The starting design is a nanobody directed against glutaredoxin-1, a small redox protein from Enterobacteriaceae. All structures and changes in binding described here are predicted by computation, and none is measured.

Target sequence: MYTVIFGRAGCPQCARVKELAEKVSKTQDNFEWRYVDIHADGVTRAALEQAAGKPIETVPQIFVDQKHIGSFTEFDKFVRKQFGRIK

Starting design: DVQLVESGGGLVQAGGSLRLSCAASGFTFSDYTMYWGRQAPGKGREWVSFIIYGRDFTAYASSVKGRFTISRDNAKNTLYLQMNNLKPEDTALYYCAKAAKGGDDDDIDSWGQGTQVTVSS

The predicted pose of the binder on its target:
């Protein structure tokens, strides 16, 4: 299972997603993840919208195994459903 | 000087396959997210696919998902697009692109000149 988080500098919700991913990776051996800063890595909004199949107005945006999950709330629900509650 | 040179286009029948290549020079290829885009006659540019610098995330426009595969060979500074089950609506000028870093997220820094793909029914 591979998770990619698209975010930017100065984004509190991006920090929340990173913290959750860190906690999950410490307890789940099959959970790998990567953070992509869209400015530093040159990822356009148009590209993210095409990958997600819908308009994207905010970060963070999370993909699990290349499927768009959403932002923090959707990722939190995904993690709980997949692995149970992570403290 | 950044240079992006596409090749591999041509005329192909519907259902056929083509593999496009993009030779890159003048920058550290392995550090950049790379894109394939296309432009059909009388239409604006359309994003097709991208691959991040680590090769561990690829994404596709919904119209090509499952048929096209983007890849890169960082040792050869080359970007690829494998196009299978081609359709007439895939007819376009295909180009590779490199986005600017640190600026507006929608800015493309450099474009190749493109390679023509024509799919006949």
């Amino acid at each position: 299972m591979y998770t990619v988080i698209f975010g930017r500098a100065g984004c509190p919700q991006c920090a929340r997603v990173k913290e959750l991913a860190e906690k999950v990776s410490k307890t789940q051996d099959n959970f790998e993840w990567r953070y992509v800063d869209i400015h530093a890595d040159g990822v356009t909004r148009a590209a993210l919208e095409q990958a997600a199949g819908k308009p994207i107005e905010t970060v963070p945006q999370i993909f699990v195994d290349q499927k768009h999950i959403g932002s923090f709330t959707e990722f939190d629900k995904f993690v709980r459903k997949q692995f149970g509650r992570i403290k | 000087d950044v240079q992006l040179v596409e090749s591999g286009g041509g005329l192909v029948q519907a259902g056929g396959s083509l593999r496009l290549s993009c030779a890159a020079s003048g920058f550290t290829f392995s550090d950049y997210t790379m894109y394939w885009g296309r432009q059909a006659p009388g239409k604006g540019r359309e994003w097709v696919s991208f691959i991040i610098y680590g090769r561990d995330f690829t994404a596709y426009a919904s119209s090509v998902k499952g048929r096209f595969t983007i890849s890169r060979d960082n040792a050869k500074n080359t970007l690829y697009l494998q196009m299978n089950n081609l359709k007439p609506e895939d007819t376009a000028l295909y180009y590779c692109a490199k986005a600017a870093k640190g600026g507006d997220d929608d800015d493309i820094d450099s474009w190749g000149q493109g390679t023509q793909v024509t799919v006949s029914s």

Residues are numbered sequentially along each chain, not by an antibody convention. The binder's CDR2 lies across the target's strands and an adjoining helix, with Phe50 and Phe57 against a largely nonpolar surface that includes target Val4, Phe6, Ala47 and Phe63. Thr33 and Tyr35 of CDR1 hydrogen-bond to the backbone of the target loop running from Asp41 to Thr44, while CDR3 reaches target His39, Ala40, Gly42 and Arg45.

## Mutant 1: position 53

The binder receives asparagine in place of Tyr53, a CDR2 residue that hydrogen-bonds to target Arg34 and rests against both Arg34 and Asp41. This variant is predicted to bind better than the starting design and becomes the running best.

Asn53 keeps the hydrogen bond without the ring's packing, and new backbone hydrogen bonds join binder Thr33 to target Asp41 and binder Thr58 to target Gln66. The smaller side chain may let the neighboring loops settle closer.

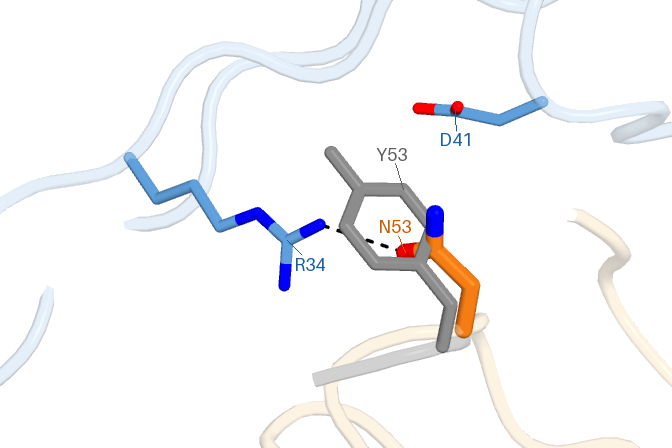
Asparagine (orange) in place of Tyr53 (gray), with target Arg34 and Asp41 in blue. These views use one predicted model apiece and draw its polar contacts as dashes; the discussion ignores those that don't recur across predictions.

## Mutant 2: positions 33 and 102

This mutant carries valine in place of Thr33 and alanine in place of Gly102. Thr33 hydrogen-bonds to the backbone of target Asp41 and touches Val43, while Gly102 in CDR3 pairs its backbone with that of target His39. The variant is predicted to be affinity-lowering and is set aside.

No reliable bound structure emerges. Valine lacks threonine's hydroxyl and alanine restricts a flexible backbone, so either could be responsible.

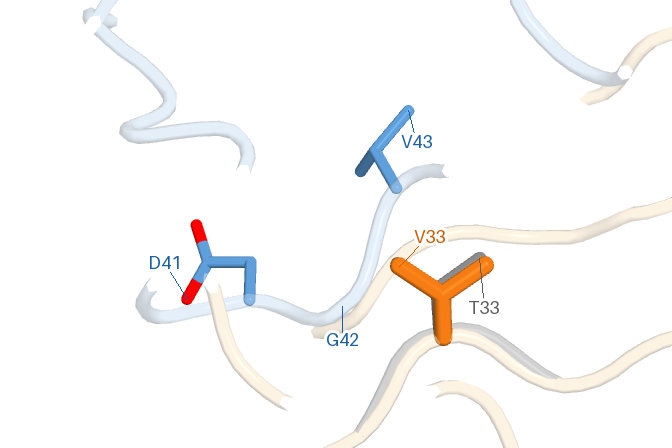
Valine in place of Thr33, overlaid on the earlier design's pose beside target Asp41, Gly42 and Val43.

## Mutant 3: position 52

The substitution is leucine in place of Ile52, which contacts target Phe6 from CDR2. It is computed to be roughly neutral for binding, and the running best keeps isoleucine.

Leucine meets the same ring, suggesting that this spot tolerates either branching pattern in a nonpolar side chain.

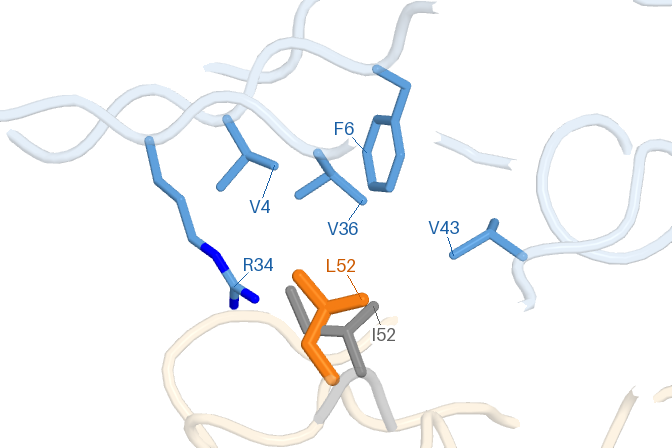
Leucine in place of Ile52, among target Val4, Phe6, Arg34, Val36 and Val43.

## Mutant 4: position 33

Here the binder has asparagine in place of Thr33, the CDR1 residue bonded to the backbone of target Asp41 and lying against Val43. In the model, this variant performs worse than the running best and is not kept.

Its placement on the target is uncertain, so contacts cannot explain the loss. Asparagine can still form hydrogen bonds, but its shape may fit poorly with the present neighbors.

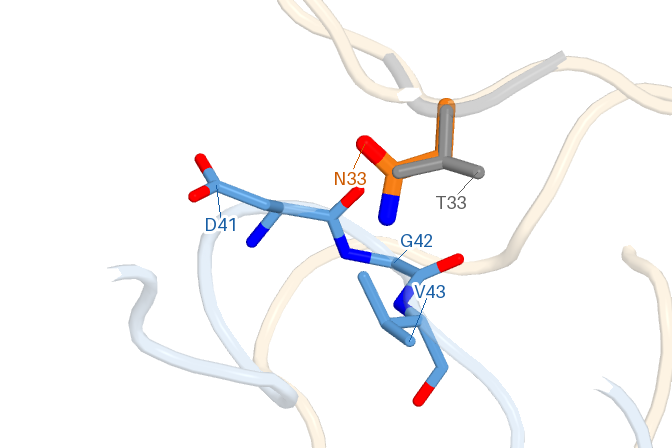
Asparagine in place of Thr33, overlaid on the earlier design's pose near target Asp41, Gly42 and Val43.

## Mutant 5: positions 54 and 58

CDR2 takes glutamate in place of Gly54, which only grazes target Arg34, and proline in place of Thr58, which hydrogen-bonds to target Gln66 through backbone and side chain. The prediction classes the pair as affinity-lowering, and the running best stands.

The complex cannot be modelled with confidence. Proline has neither a backbone NH nor a hydroxyl to offer target Gln66, although losing glycine's flexibility could also matter.

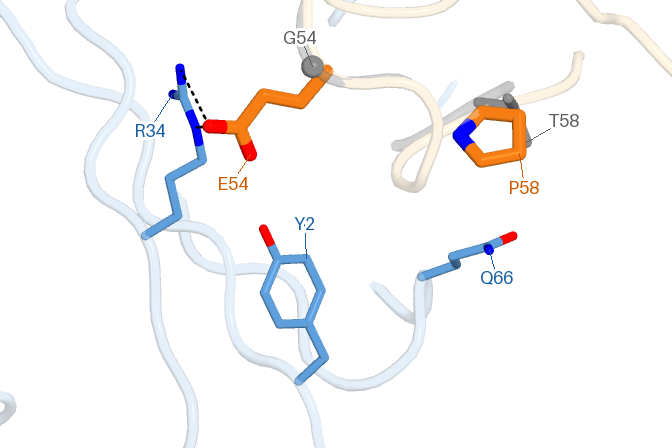
Proline in place of Thr58 and glutamate in place of Gly54, with target Tyr2, Arg34 and Gln66.

## Mutant 6: positions 50 and 58

Glutamate in place of Phe50 is combined with serine in place of Thr58. The ring lies against Ala47 and Ala51 of the target helix, and the threonine bonds to target Gln66. The combination is predicted to be strongly unfavorable for binding and is dropped.

No dependable pose results. Serine retains a hydroxyl, so a charge forced against a nonpolar surface is the likelier cause, though neither substitution is tested alone.

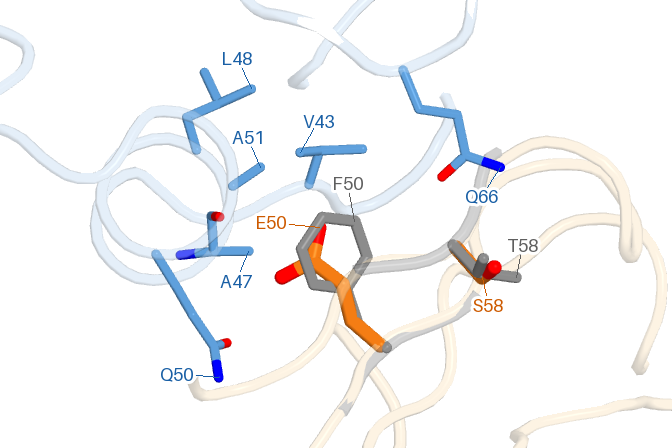
Glutamate in place of Phe50 and serine in place of Thr58, overlaid on the earlier design's pose with target Val43, Ala47, Ala51 and Gln66.

## Mutant 7: positions 56 and 57

This mutant has arginine in place of Asp56, which touches target Tyr2, and leucine in place of Phe57, which sits among target Val4, Phe6, Ala51, Phe63 and Gln66. It is expected to bind far worse than the running best and is not retained.

Its binding geometry is unresolved. Leucine may fill the nonpolar patch less completely than a ring, and arginine would bring positive charge near target Arg34. The two effects cannot be separated.

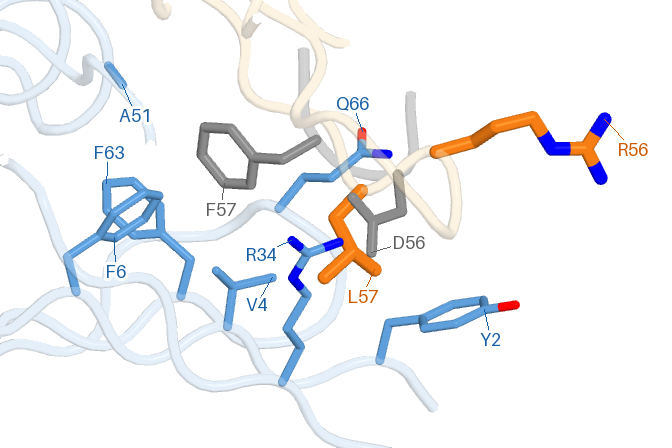
Leucine in place of Phe57 and arginine in place of Asp56, with target Tyr2, Val4, Phe6, Arg34 and Phe63.

## Mutant 8: positions 53 and 101

The substitutions are glutamine in place of Asn53, a hydrogen-bond partner of target Arg34, and leucine in place of Lys101, which leans on target Ala40 from CDR3. The variant is computed to be sharply affinity-lowering, leaving the running best unchanged.

Without a trustworthy complex, the cause stays open. Glutamine's longer reach could misplace the amide, or leucine could be ill suited to a site that held a charged residue.

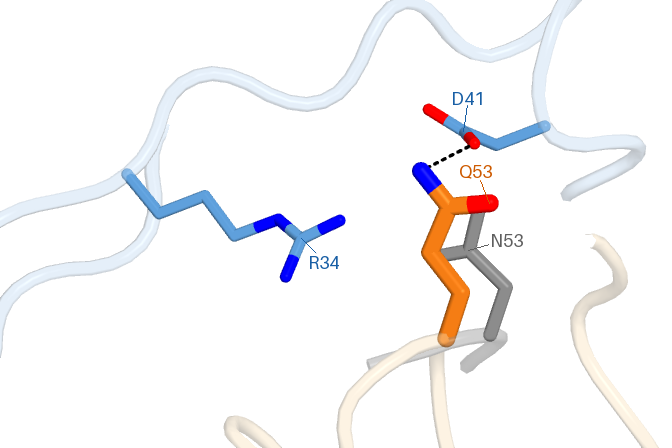
Glutamine in place of Asn53, beside target Arg34 and Asp41.

## Mutant 9: positions 52 and 56

Leucine in place of Ile52 returns, now with proline in place of Asp56. The old residues contact target Phe6 and Tyr2, respectively. The pair is predicted to be favorable for binding, and both substitutions enter the running best.

Leu52 reaches target Arg34 as well as Phe6, while Pro56 only brushes target Tyr2. Binder Asn53 and Arg55 gain backbone hydrogen bonds to target Arg34 and Tyr2, respectively, although binder Thr33 loses its backbone pairing with target Asp41. Since leucine alone is neutral, the gain probably needs the proline, which may hold CDR2 in a suitable shape.

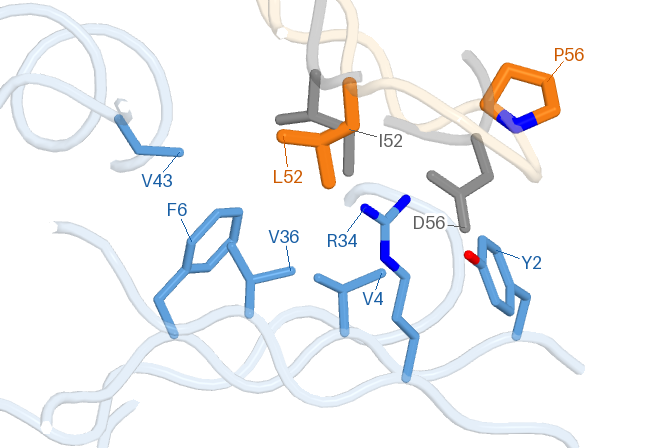
Leucine in place of Ile52 and proline in place of Asp56, with target Tyr2, Phe6, Arg34 and Val36.

## Mutant 10: positions 99 and 100

CDR3 receives asparagine in place of Ala99, which rests on target Gly42, and glutamine in place of Ala100, which lightly touches target His39 and Gly42. Against the target, the modelled variant performs worse than the running best, so both alanines stay.

The new residues keep the same partners, and binder Phe50 gains contact with target Phe6. The contacts therefore do not explain the decline.

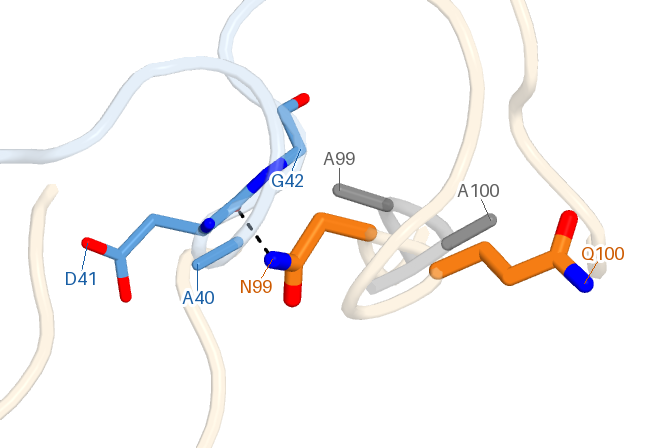
Asparagine in place of Ala99 and glutamine in place of Ala100, near target Ala40, Asp41 and Gly42.

## Mutant 11: positions 33 and 53

Asparagine in place of Thr33 is paired with glutamate in place of Asn53. Thr33 bonds to the backbone of target Asp41, and Asn53 to target Arg34 through both backbone and side chain. The variant is predicted to be affinity-enhancing and becomes the running best.

Asn33 preserves the bond to target Asp41, and Glu53 forms a salt bridge with target Arg34 while keeping the backbone bond. Binder Phe50, Leu52 and Ala59 gain contacts with target Val43, Val36 and Gln50, respectively. Binder Tyr35 loses its contact with target Ala47, and binder Gly102 its bond to target His39.

Charge pairing is a plausible source of the gain, given that Asn33 alone is unfavorable in mutant 4. However, CDR2 has changed since then, so the asparagine may contribute in this setting.

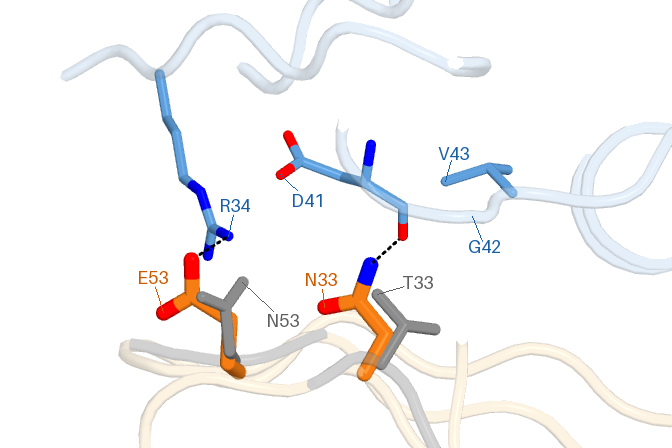
Asparagine in place of Thr33 and glutamate in place of Asn53, with target Arg34, Asp41, Gly42 and Val43.

## Mutant 12: position 52

The binder takes methionine in place of Leu52, which now lies against target Phe6, Arg34 and Val36. The substitution is expected to be about neutral for binding, and leucine remains.

Methionine keeps these contacts and extends to target Val4. As in mutant 3, similarly sized nonpolar side chains appear interchangeable here.

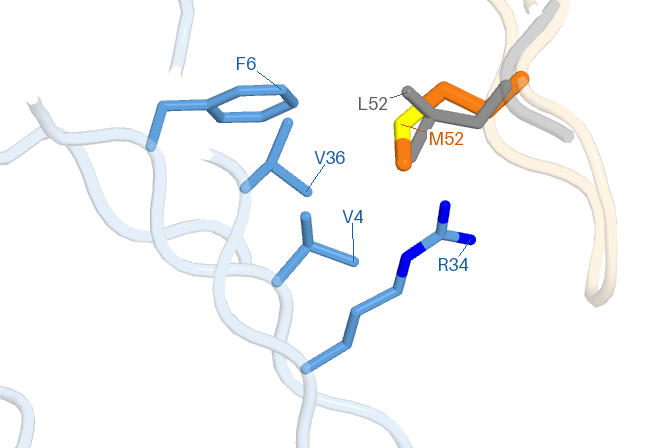
Methionine in place of Leu52, among target Val4, Phe6, Arg34 and Val36.

## Mutant 13: position 100

This mutant has proline in place of Ala100, whose backbone hydrogen-bonds to that of target Gly42 in the running best. It is predicted to perform far worse against the target and is discarded.

Pro100 only skims target Ala40, Asp41 and Gly42. Binder Tyr35 and Phe50 lose packing against target Thr44 and Val43, respectively, and the binder's framework Trp47 loses a backbone bond to target Gln50. Proline's missing NH and rigid ring probably break the backbone pairing and shift the surrounding interface.

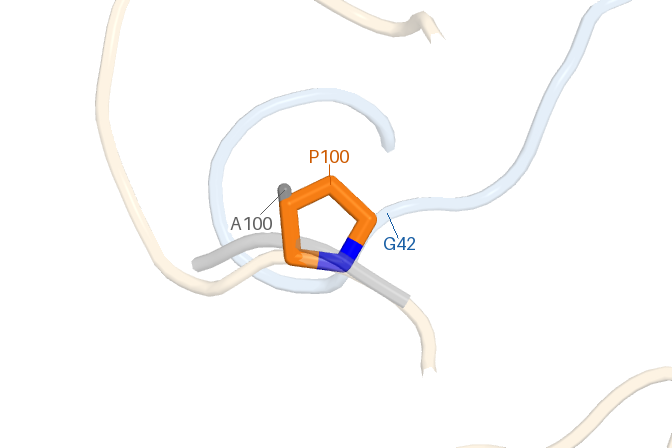
Proline in place of Ala100, next to target Gly42.

## Mutant 14: position 35

CDR1 carries arginine in place of Tyr35, which hydrogen-bonds to the backbone of target Gly42 and Thr44 and rests against the latter. The variant is computed to be strongly affinity-lowering, and tyrosine is kept.

Arg35 retains only the bond to target Gly42. Binder Trp47 trades its bond to target Gln50 for packing against Ala47 and Gln50, and binder Ser62 gains a backbone bond to that glutamine, but binder Leu52 parts from target Phe6 and Val36. Arginine seemingly cannot reproduce tyrosine's fit, and the binder may tilt away from the strands.

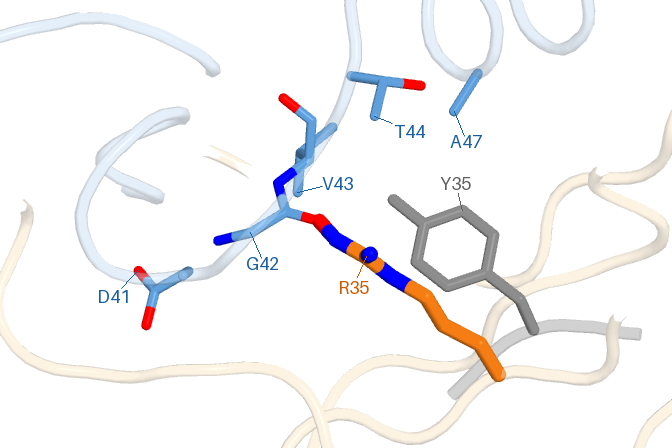
Arginine in place of Tyr35, with target Gly42, Val43, Thr44 and Ala47.

## Mutant 15: positions 35 and 103

Histidine in place of Tyr35 accompanies phenylalanine in place of Gly103. The tyrosine bonds to target Gly42 and Thr44, and the CDR3 glycine pairs its backbone with that of target His39. Together they are predicted to be highly unfavorable for binding, and neither substitution is adopted.

No convincing bound arrangement is found. Histidine may be too short to replace tyrosine's hydroxyl, and a bulky ring at position 103 could distort CDR3.

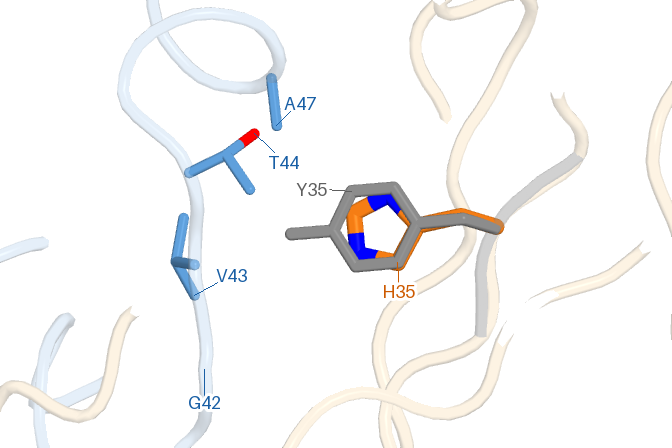
Histidine in place of Tyr35, overlaid on the earlier design's pose with target Gly42, Val43, Thr44 and Ala47.

## Mutant 16: position 57

The substitution is glutamine in place of Phe57, the ring nestled among target Val4, Phe6, Ala51, Phe63 and Gln66. Modelled binding is far worse than that of the running best, which is retained.

The variant cannot be placed reliably, but this single substitution isolates the position. A polar amide is probably a poor replacement for an aromatic ring on this mostly hydrophobic surface, consistent with mutant 7.

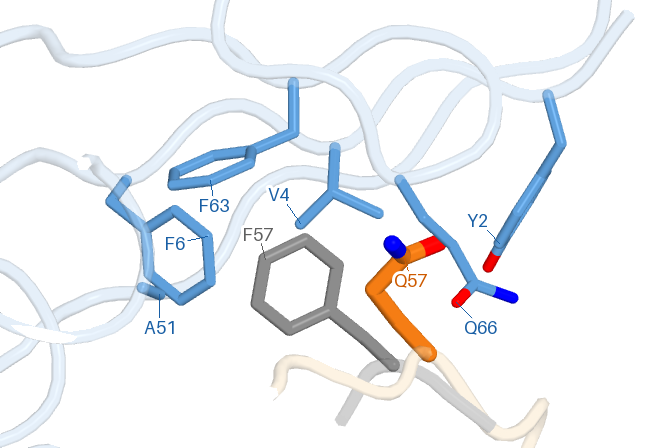
Glutamine in place of Phe57, with target Val4, Phe6, Ala51, Phe63 and Gln66.

## Mutant 17: positions 33 and 101

Threonine in place of Asn33 comes with arginine in place of Lys101. Asn33 bonds to the backbone of target Asp41, while Lys101 makes glancing contact with target Ala40 and Asp41. The variant is predicted to be markedly affinity-lowering and is not carried forward.

Thr33 keeps the bond, and Arg101 grazes target His39 and Ala40. Binder Glu53 now lies near the like-charged target Asp41, and binder Tyr35 shifts its packing from target Thr44 to Ala47. Binder Trp47 loses its bond to target Gln50, and binder Phe57 its contact with target Ala51. Repulsion and a looser fit may explain the loss, which cannot be assigned to either substitution alone.

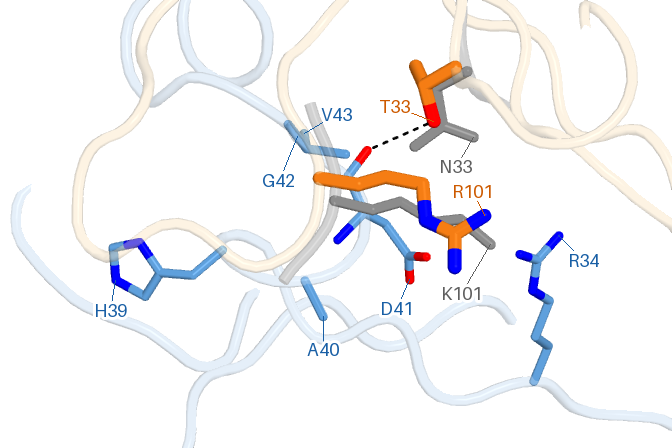
Threonine in place of Asn33 and arginine in place of Lys101, with target His39, Ala40, Asp41 and Gly42.

## The best design and the target's preferences

The best design overall is mutant 11: DVQLVESGGGLVQAGGSLRLSCAASGFTFSDYNMYWGRQAPGKGREWVSFILEGRPFTAYASSVKGRFTISRDNAKNTLYLQMNNLKPEDTALYYCAKAAKGGDDDDIDSWGQGTQVTVSS

It differs from the start by Asn33, Leu52, Glu53 and Pro56 and is predicted to bind far better, although confidence in its modelled interface is only moderate.

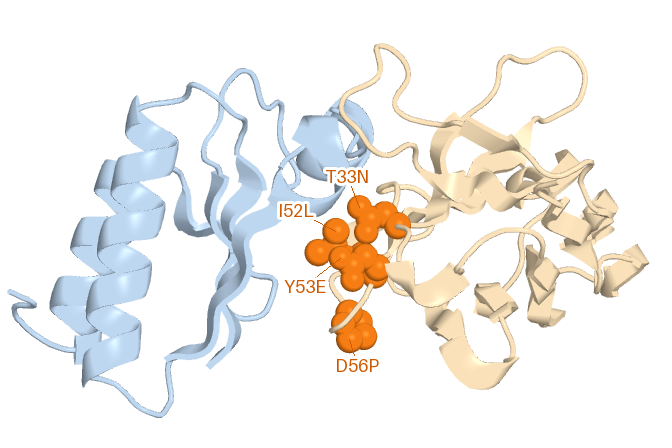
The whole final complex, with the target pale blue, the binder pale orange and the side chains that differ from the start as orange spheres.

The predictions favor a binder whose CDR2 covers the target's nonpolar strand and helix surface, with phenylalanine at 57, probably also at 50, and a medium-sized hydrophobic residue at 52. Beside this patch they favor glutamate at 53, facing target Arg34, together with asparagine at 33, and proline at 56 together with Leu52. The preference at 33 appears to depend on its neighbors.

Along the target's stretch from His39 to Thr44, the predictions favor hydrogen bonds to the backbone, supplied by binder Asn33, Tyr35 and a CDR3 that keeps small residues at 99, 100, 102 and 103. The clearest things to avoid are a polar replacement for Phe57, arginine at 35 and proline at 100. A charge at 50 and changes to binder Gly54, Thr58 or Lys101 also look risky, though that evidence comes only from paired substitutions.